# Mutating an antibody Fv against a bacterial DUF493 protein

Our target is a bacterial DUF493 domain-containing protein: MQMIFDSENNKPQIIYPCKWSYKIIGTNIQQMITAVEEIVKDLEYDLTPSNISRRGKYFSLNVNVIVPSEIVRNLIFQNLSKHSAINFVI

Our starting Fv has heavy (H:) and light (L:) chains, each numbered sequentially: VH: EVQLVQSGAEVKKPGESLKISCKGSGYTTKYVPIGWVRQMPGKGLEWMGDIDQALSKTWYSEKFKVQVTISADKSISTAYLQWSSLKASDTAMYYCARLRDPYGTDYAYWGQGTLVTVSS VL: DIVMTQTPLSLSVTPGQPASISCRSSQSLVDDDGDNLLHWYLQKPGQSPQLLIYEASNRFEGVPDRFSGSGSGTDFTLKISRVEAEDVGVYYCMQGLEDPQTFGQGTKVEIK

Predicted structure:
Amino acid sequence: MQMIFDSENNKPQIIYPCKWSYKIIGTNIQQMITAVEEIVKDLEYDLTPSNISRRGKYFSLNVNVIVPSEIVRNLIFQNLSKHSAINFVI
Amino acid sequence: EVQLVQSGAEVKKPGESLKISCKGSGYTTKYVPIGWVRQMPGKGLEWMGDIDQALSKTWYSEKFKVQVTISADKSISTAYLQWSSLKASDTAMYYCARLRDPYGTDYAYWGQGTLVTVSS
Amino acid sequence: DIVMTQTPLSLSVTPGQPASISCRSSQSLVDDDGDNLLHWYLQKPGQSPQLLIYEASNRFEGVPDRFSGSGSGTDFTLKISRVEAEDVGVYYCMQGLEDPQTFGQGTKVEIK
Repeated sequence: MQMIFDSENNKPQIIYPCKWSYKIIGTNIQQMITAVEEIVKDLEYDLTPSNISRRGKYFSLNVNVIVPSEIVRNLIFQNLSKHSAINFVI
Repeated sequence: EVQLVQSGAEVKKPGESLKISCKGSGYTTKYVPIGWVRQMPGKGLEWMGDIDQALSKTWYSEKFKVQVTISADKSISTAYLQWSSLKASDTAMYYCARLRDPYGTDYAYWGQGTLVTVSS
Repeated sequence: DIVMTQTPLSLSVTPGQPASISCRSSQSLVDDDGDNLLHWYLQKPGQSPQLLIYEASNRFEGVPDRFSGSGSGTDFTLKISRVEAEDVGVYYCMQGLEDPQTFGQGTKVEIK
């Protein structure tokens, strides 16, 4: 029996399709929801309920998307980050 | 990758004006508040205020509200702290710091500090 | 203003031994979401402060897992499971619930 040690493959591999989570932050919850729908409308997704920041100025929304590839995962991040309704993406 | 680089040390006399800077890099120019923190020699940390460029709003500690002005220039990702008339009691280290994100309240990234010395 | 009280103010620790720092606030730090807006910072000699723990118990990226935060409401604790030489400096708790945001007095940690 040959054993293969994982020294060359020490980083984890992500198997697609998979569920990926983004956190988005913005100042208008309805515009944020609309932005998500525009960006991910062709994929399976859900939104976790929003909270509001201590000064009452920012909403936080979790966006869970079934992504088919790393390319799509990164494009969603870029499109969310560029959208005028979204101030920050984690 | 997020970096905050502050302007260099200053030696000033009472009554002079001063404007120190904090330039951010390693992130988009959107939209995370920058705060200012004072540390007097041998003392702890004091929050002075912060600015949210995305909202065009500035918040001040009452202790500092009439003593300093906090401002920013979005086009060069730079925040400023300025005095119109320095006092010897303004001698301190001044840090800028950025929130981890606009929603939270924790300062995750800090500048190297600007030492301001005000003496006759 | 919310007063933040740290104990002890100074701590001398043998390398490899645990350390524990307490922070108490004059009022609850729980926000409307149920999060504790209490953060821990380390200022090493000659350096800027660095974030260790945010919202009472979350380690910031790159912070070793020997650092842990716990507590809620008004009573919070930072623990270092095994103190190393690089952990020397002044530790501050900070509340972000109300302006002015306020820090504890600091706890100086030294190696014996």

Every structure and change in binding here comes from computation, not measurement.

## Round 1: H:K30T

We begin in CDR-H1, where H:K30 hydrogen-bonds to the backbone of S81, H83 and I86 (target residues carry no prefix). Predicted affinity following H:K30T turns out lower, so the starting design remains our best so far, the incumbent. The variant has no reliable pose, but threonine is probably too short to reach that backbone.

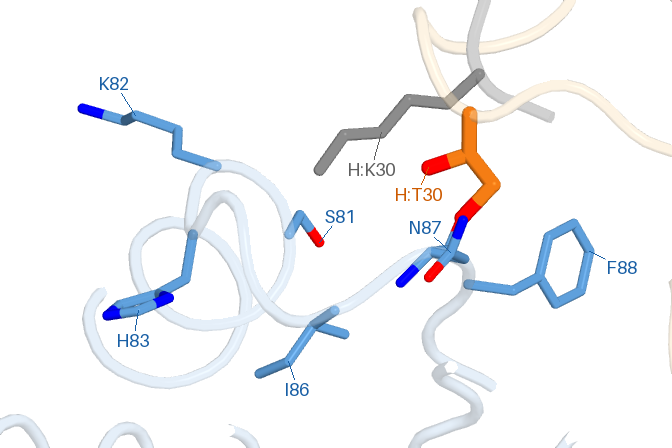
H:K30T beside target S81, H83 and I86, with the old side chain gray, the new one orange and target residues blue. The close-ups each come from a single predicted structure, whose polar contacts are dashed; the text follows the consensus of the predictions, so the two can differ.

## Round 2: H:Y103F/L:D99P

In CDR-H3, H:Y103 lies against I25, N51 to S53 and Y58 to S60, and hydrogen-bonds to the I52 backbone. In CDR-L3, L:D99 forms salt bridges with R54 and R55. As modelled, H:Y103F/L:D99P likely disfavors complex formation. The pose is uncertain, and the missing hydroxyl, the missing charge or both could be responsible.

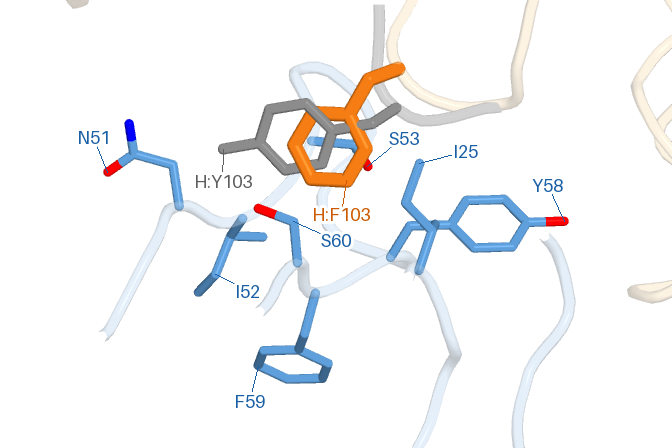
H:Y103F among target I25, I52, Y58 and S60.

## Round 3: H:W59Y/H:P102F

H:W59, in CDR-H2, rests on R55, while H:P102, in CDR-H3, nestles against I25, Y58 and F88. With H:W59Y/H:P102F, the Fv is predicted to rank below the incumbent as a binder. We cannot place it confidently. Phenylalanine may crowd the proline's site, or tyrosine may cover R55 less well.

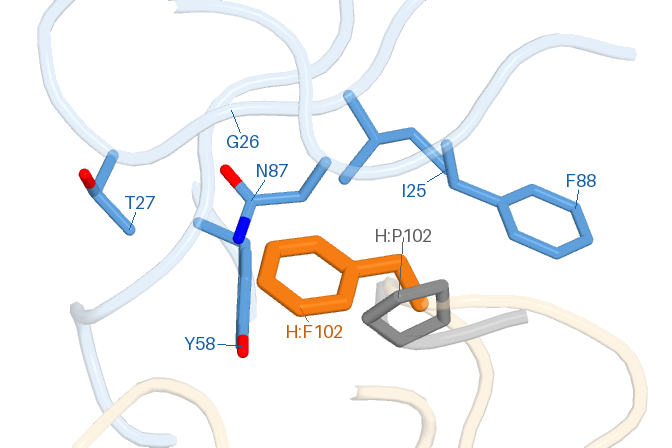
H:P102F laid onto the earlier design's pose, near target I25, Y58 and F88.

## Round 4: H:D50E/L:G96Y

H:D50 of CDR-H2 forms a salt bridge with R55, and the backbone of L:G96 in CDR-L3 hydrogen-bonds to R54. In this binder, H:D50E/L:G96Y reduces predicted binding. No dependable pose emerges. The charge is preserved but both residues grow, so space around the arginines may be tight.

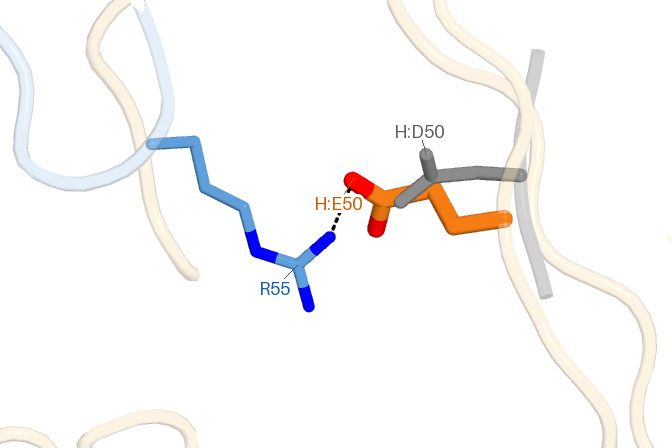
H:D50E beside target R55.

## Round 5: H:D52V/H:R100H

H:D52, in CDR-H2, touches Y58 and hydrogen-bonds to it, while H:R100, in CDR-H3, only grazes F88. On this prediction, H:D52V/H:R100H would make binding weaker. The new contacts are unresolved. Valine's side chain cannot hydrogen-bond, which is a plausible cost, though the histidine may also contribute.

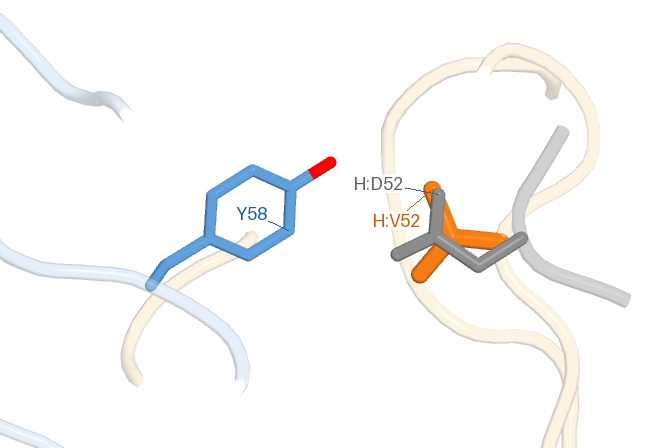
H:D52V beside target Y58.

## Round 6: H:K30L

Back at H:K30, we replace the lysine that bonds to the target backbone with leucine. Computed affinity following H:K30L turns out lower, again without a trustworthy pose. Leucine and threonine both lack lysine's reach and charged tip, which suggests that those features matter here.

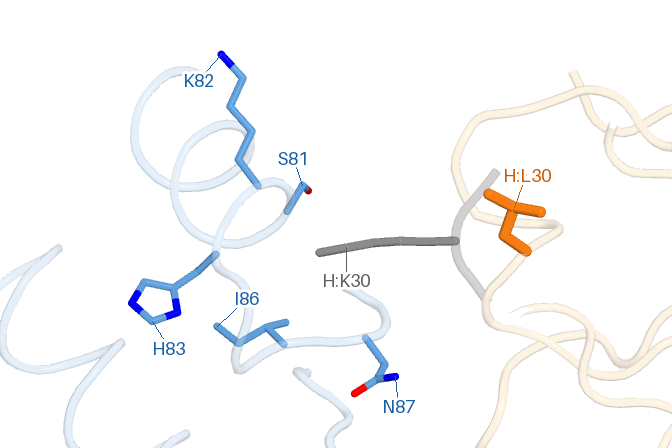
H:K30L laid onto the earlier design's pose, near target S81, H83 and I86.

## Round 7: H:D101N

In CDR-H3, H:D101 sits against I25, F88 and I90. As modelled, H:D101N likely favors complex formation, and it enters the incumbent. Asparagine keeps I25 and F88 but lets go of I90, and H:K30 loses its bond to S81. Why a gain, then? A neutral amide probably costs less to bury against hydrophobic side chains than a charged carboxylate does.

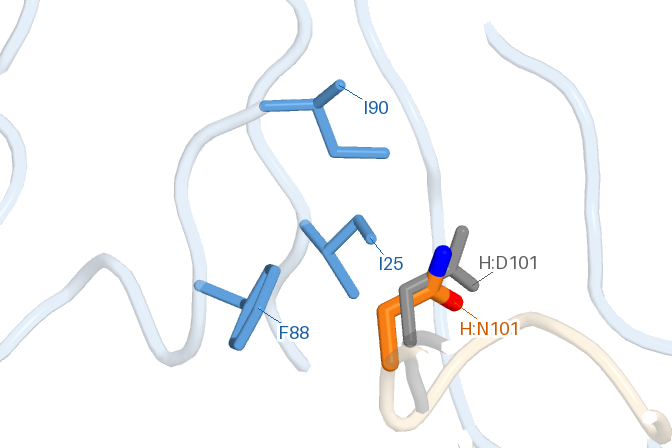
H:D101N against target I25, F88 and I90.

## Round 8: L:L97Y

L:L97, in CDR-L3, just brushes R54. With L:L97Y, the Fv is expected to rank alongside the incumbent as a binder, so we keep leucine. Tyrosine stays equally peripheral, which may explain the tie, even though H:K30 gains packing against K82 and I86.

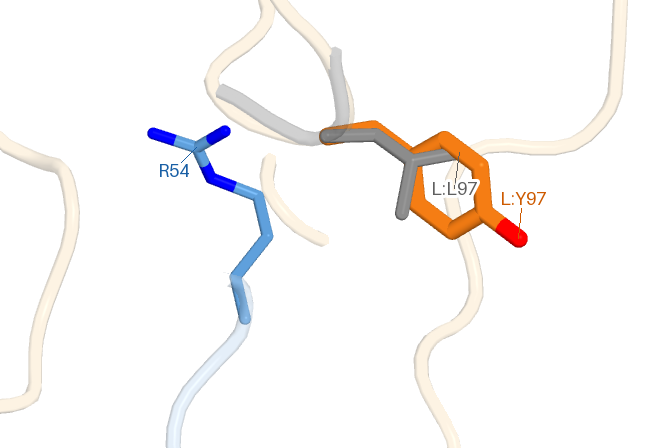
L:L97Y near target R54.

## Round 9: H:W59Q

Now H:W59, the tryptophan lying on R55, changes by itself. In this binder, H:W59Q reduces predicted binding. Glutamine hardly reaches R55 or K57. Elsewhere, H:L55 picks up T27, L:D33 hydrogen-bonds to N51, and H:Y103 moves its bond from the backbone of I52 to that of N51. Apparently none of this replaces a broad ring against the arginine.

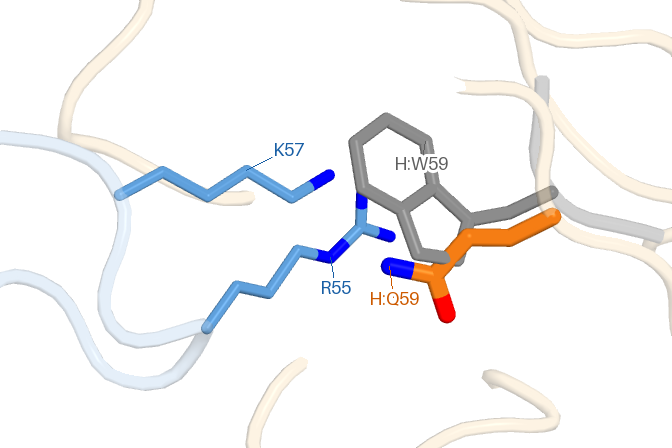
H:W59Q near target R55 and K57.

## Round 10: H:R98F/H:P102Y

Within CDR-H3, H:R98 skims F88, and H:P102 fits against I25, Y58 and F88. On this prediction, H:R98F/H:P102Y would make binding much weaker. No pose is convincing. As in round 3, an aromatic ring may not fit where proline does, but both rounds include another mutation that could share the blame.

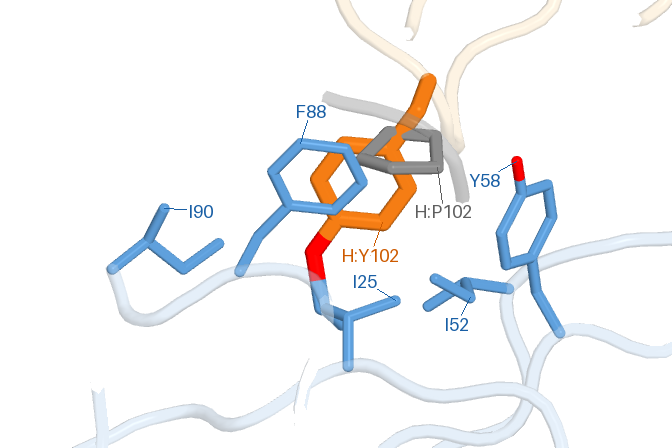
H:P102Y among target I25, Y58 and F88.

## Round 11: H:W59S/H:R100L

Here serine replaces the tryptophan on R55, and leucine replaces H:R100 at the edge of F88. Predicted affinity following H:W59S/H:R100L turns out far lower, and the placement is uncertain. Uncovering R55 would be consistent with round 9, although we cannot separate out the leucine's effect.

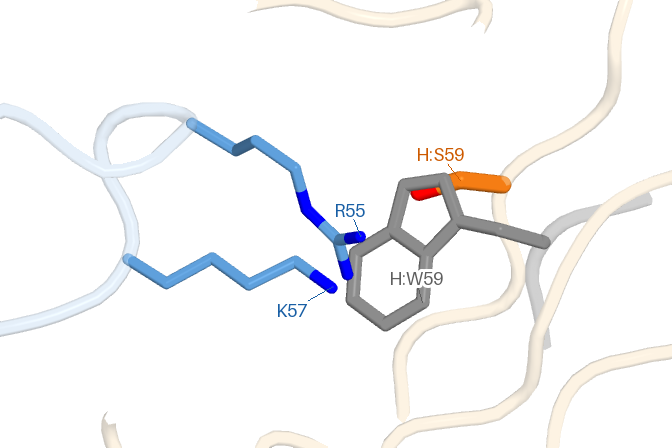
H:W59S near target R55 and K57.

## Round 12: L:L37F/L:L97I

L:L37, in CDR-L1, leans on R54, which L:L97 scarcely meets. As modelled, L:L37F/L:L97I likely leaves complex formation about the same, and the incumbent stays. Both replacements touch R54 much as before, while H:K30 loses contact with N87 and H:Y103 with Y58. This edge seems to tolerate hydrophobic swaps.

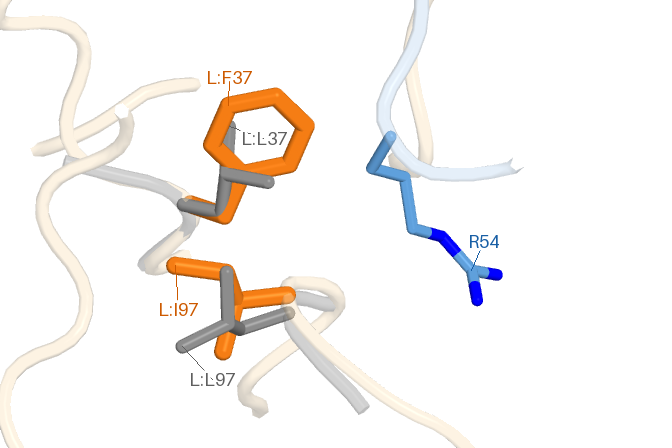
L:L37F/L:L97I around target R54.

## Round 13: L:D33Y/L:L97Y

L:D33, in CDR-L1, contacts N51, and L:L97 sits at the fringe of R54. With L:D33Y/L:L97Y, the Fv is predicted to rank far above the incumbent as a binder, and we carry both mutations forward.

L:Y33 covers N51 and I52 and hydrogen-bonds to the I52 backbone. H:Y103 gives up its own bond there, along with its packing against Y58 and F59. L:Y97 still only brushes R54, and alone it made little difference in round 8. So the gain probably comes from L:Y33, which offers both a ring and a hydroxyl to this target loop.

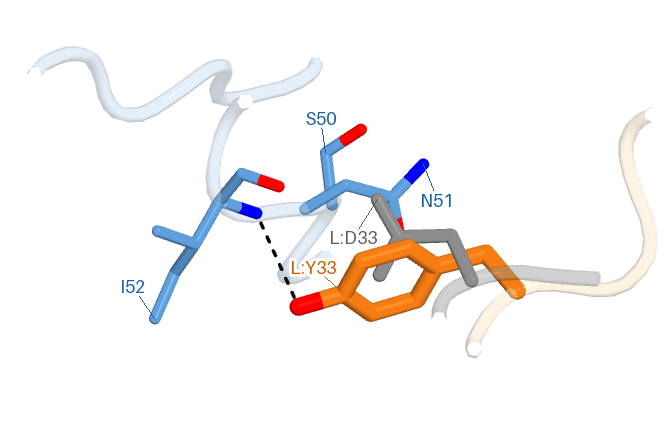
L:D33Y beside target S50, N51 and I52.

## Round 14: H:Y31H/H:Y103M

H:Y31, in CDR-H1, has no lasting target contact, and H:Y103 now touches I25, N51 to S53 and S60. In this binder, H:Y31H/H:Y103M boosts predicted binding, giving us a new incumbent.

Methionine keeps those contacts and recovers Y58 and F59. With L:Y33 bonding to I52, a flexible nonpolar chain may fill this site better than a rigid ring. H:H31 makes no steady contact either, but we cannot exclude an indirect contribution.

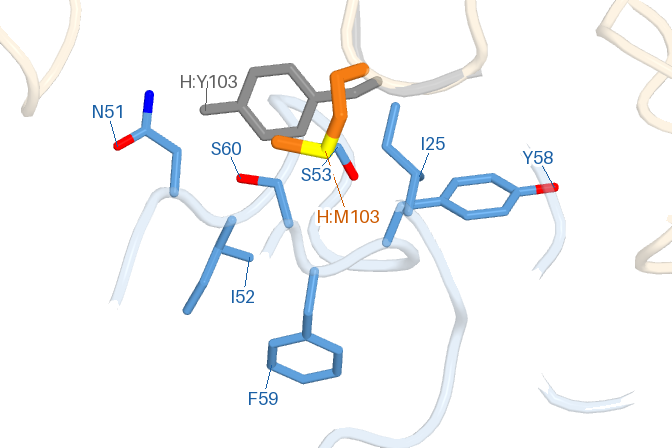
H:Y103M among target I25, I52, Y58 and F59.

## Round 15: H:R98L/H:M103Q

Next we change that methionine, lodged among I25, I52, Y58 and their neighbors, together with H:R98 at the margin of F88. On this prediction, H:R98L/H:M103Q would make binding much weaker.

Glutamine hydrogen-bonds to S60 and the backbones of N51 and Y58, yet packs only against I25 and S53. H:L98 has no stable contact, and although H:T105 gains R54, H:K30 loses its bonds to the target backbone. The new polar contacts seem unable to repay these losses, and either mutation could be responsible.

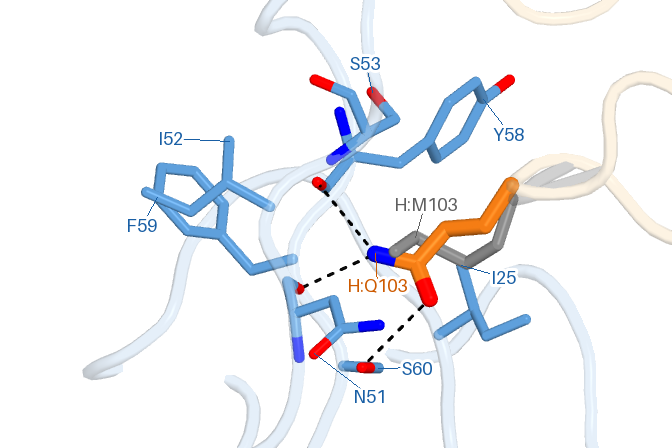
H:M103Q among target I25, N51, S53, Y58 and S60.

## Round 16: H:L55D

H:L55, in CDR-H2, lies against the target's K57 and Y58. Computed affinity following H:L55D turns out essentially unchanged, so leucine stays. Both H:D55 and H:D52 form salt bridges with target K57, and the binder's own H:K57 no longer sits close to that like charge. But positions H:55 and H:52 stop packing against Y58, so gains and losses may cancel.

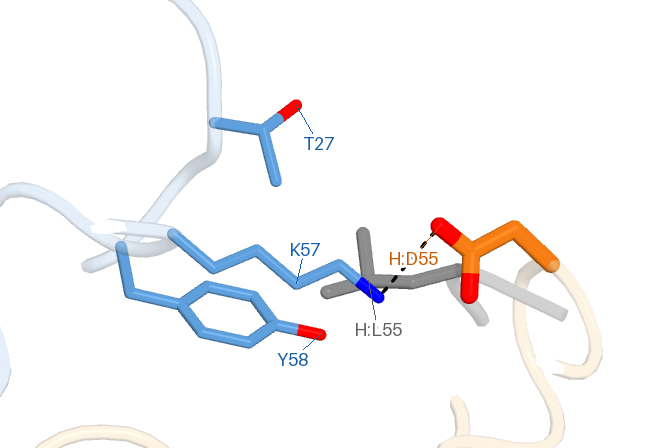
H:L55D near target T27, K57 and Y58.

## Round 17: H:D52K/L:Y97L

H:D52 hydrogen-bonds to Y58 and rests against it, while L:Y97 grazes R54. As modelled, H:D52K/L:Y97L likely disfavors complex formation strongly, leaving no reliable pose. Leucine and tyrosine tied at L:97 earlier, so suspicion falls on the lysine. It may break the bond to Y58 and bring positive charge close to target K57.

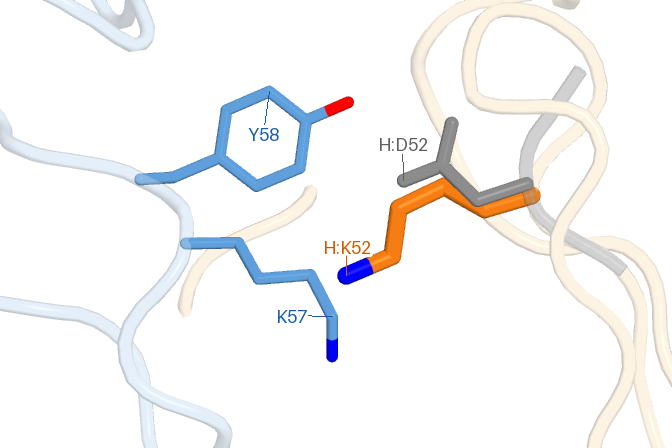
H:D52K near target K57 and Y58.

## Round 18: H:K30R/H:L55P

H:K30 bonds to the backbone of S81, H83 and I86 and touches N87, while H:L55 contacts target K57 and Y58. With H:K30R/H:L55P, the Fv is predicted to rank below the incumbent as a binder.

Arginine retains only N87. Proline loses Y58 but touches K57 and makes a backbone hydrogen bond to it. That target lysine also gains a salt bridge with H:D52 and parts from H:K57. Positive charge alone may be insufficient at H:30, though proline could also carry a cost.

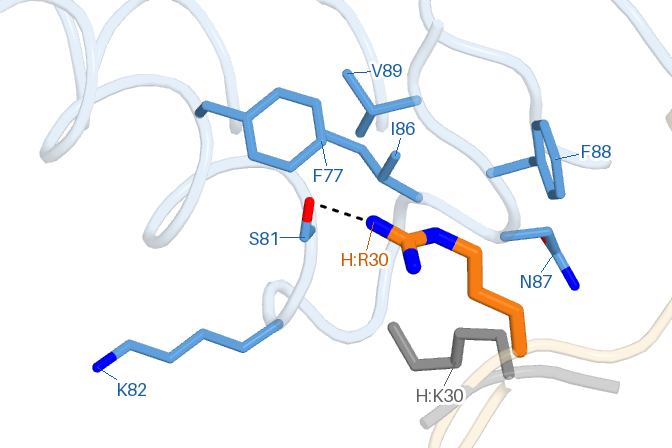
H:K30R near target S81, I86 and N87.

## What this target wants

The best design comes from round 14 and carries H:Y31H/H:D101N/H:Y103M/L:D33Y/L:L97Y. Its interface is modelled confidently, and it is predicted to bind far better than the start.

Here is its sequence: VH: EVQLVQSGAEVKKPGESLKISCKGSGYTTKHVPIGWVRQMPGKGLEWMGDIDQALSKTWYSEKFKVQVTISADKSISTAYLQWSSLKASDTAMYYCARLRNPMGTDYAYWGQGTLVTVSS VL: DIVMTQTPLSLSVTPGQPASISCRSSQSLVDDYGDNLLHWYLQKPGQSPQLLIYEASNRFEGVPDRFSGSGSGTDFTLKISRVEAEDVGVYYCMQGYEDPQTFGQGTKVEIK

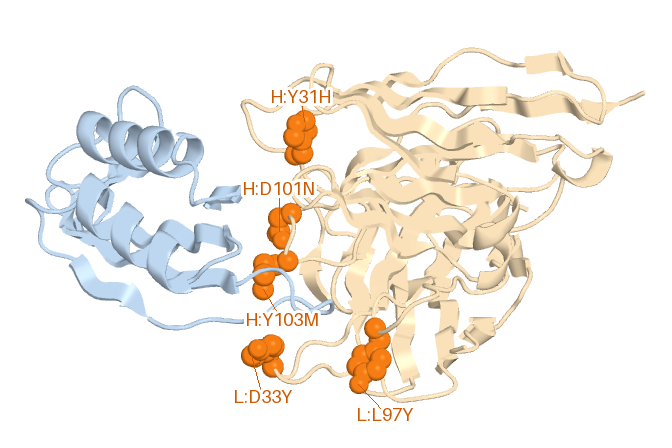
The final complex, with the target pale blue, the binder pale orange and side chains that differ from the start as orange spheres.

The predictions favor uncharged CDR-H3 residues over I25, Y58 and F88: asparagine at H:101, compact proline at H:102 and flexible methionine at H:103, the last tested only together with H:Y31H. Beside them, they favor tyrosine at L:33, covering N51 and bonding to the I52 backbone.

Around the positive R54 to K57 loop, the preferred design keeps aspartates at H:50, H:52 and L:99, tryptophan at H:59 and glycine at L:96, although only the tryptophan was tested alone. At H:30, lysine is favored for reaching the backbone of S81, H83 and I86. There appears to be more freedom at L:37, L:97 and H:55.

The predictions argue against shortening H:K30 or shrinking H:W59. Paired mutations also caution against aromatic rings at H:102, lysine at H:52, glutamine at H:103 and replacing H:R98 or H:R100. Added hydrogen bonds and salt bridges do not reliably improve predicted binding when existing packing is lost to make them.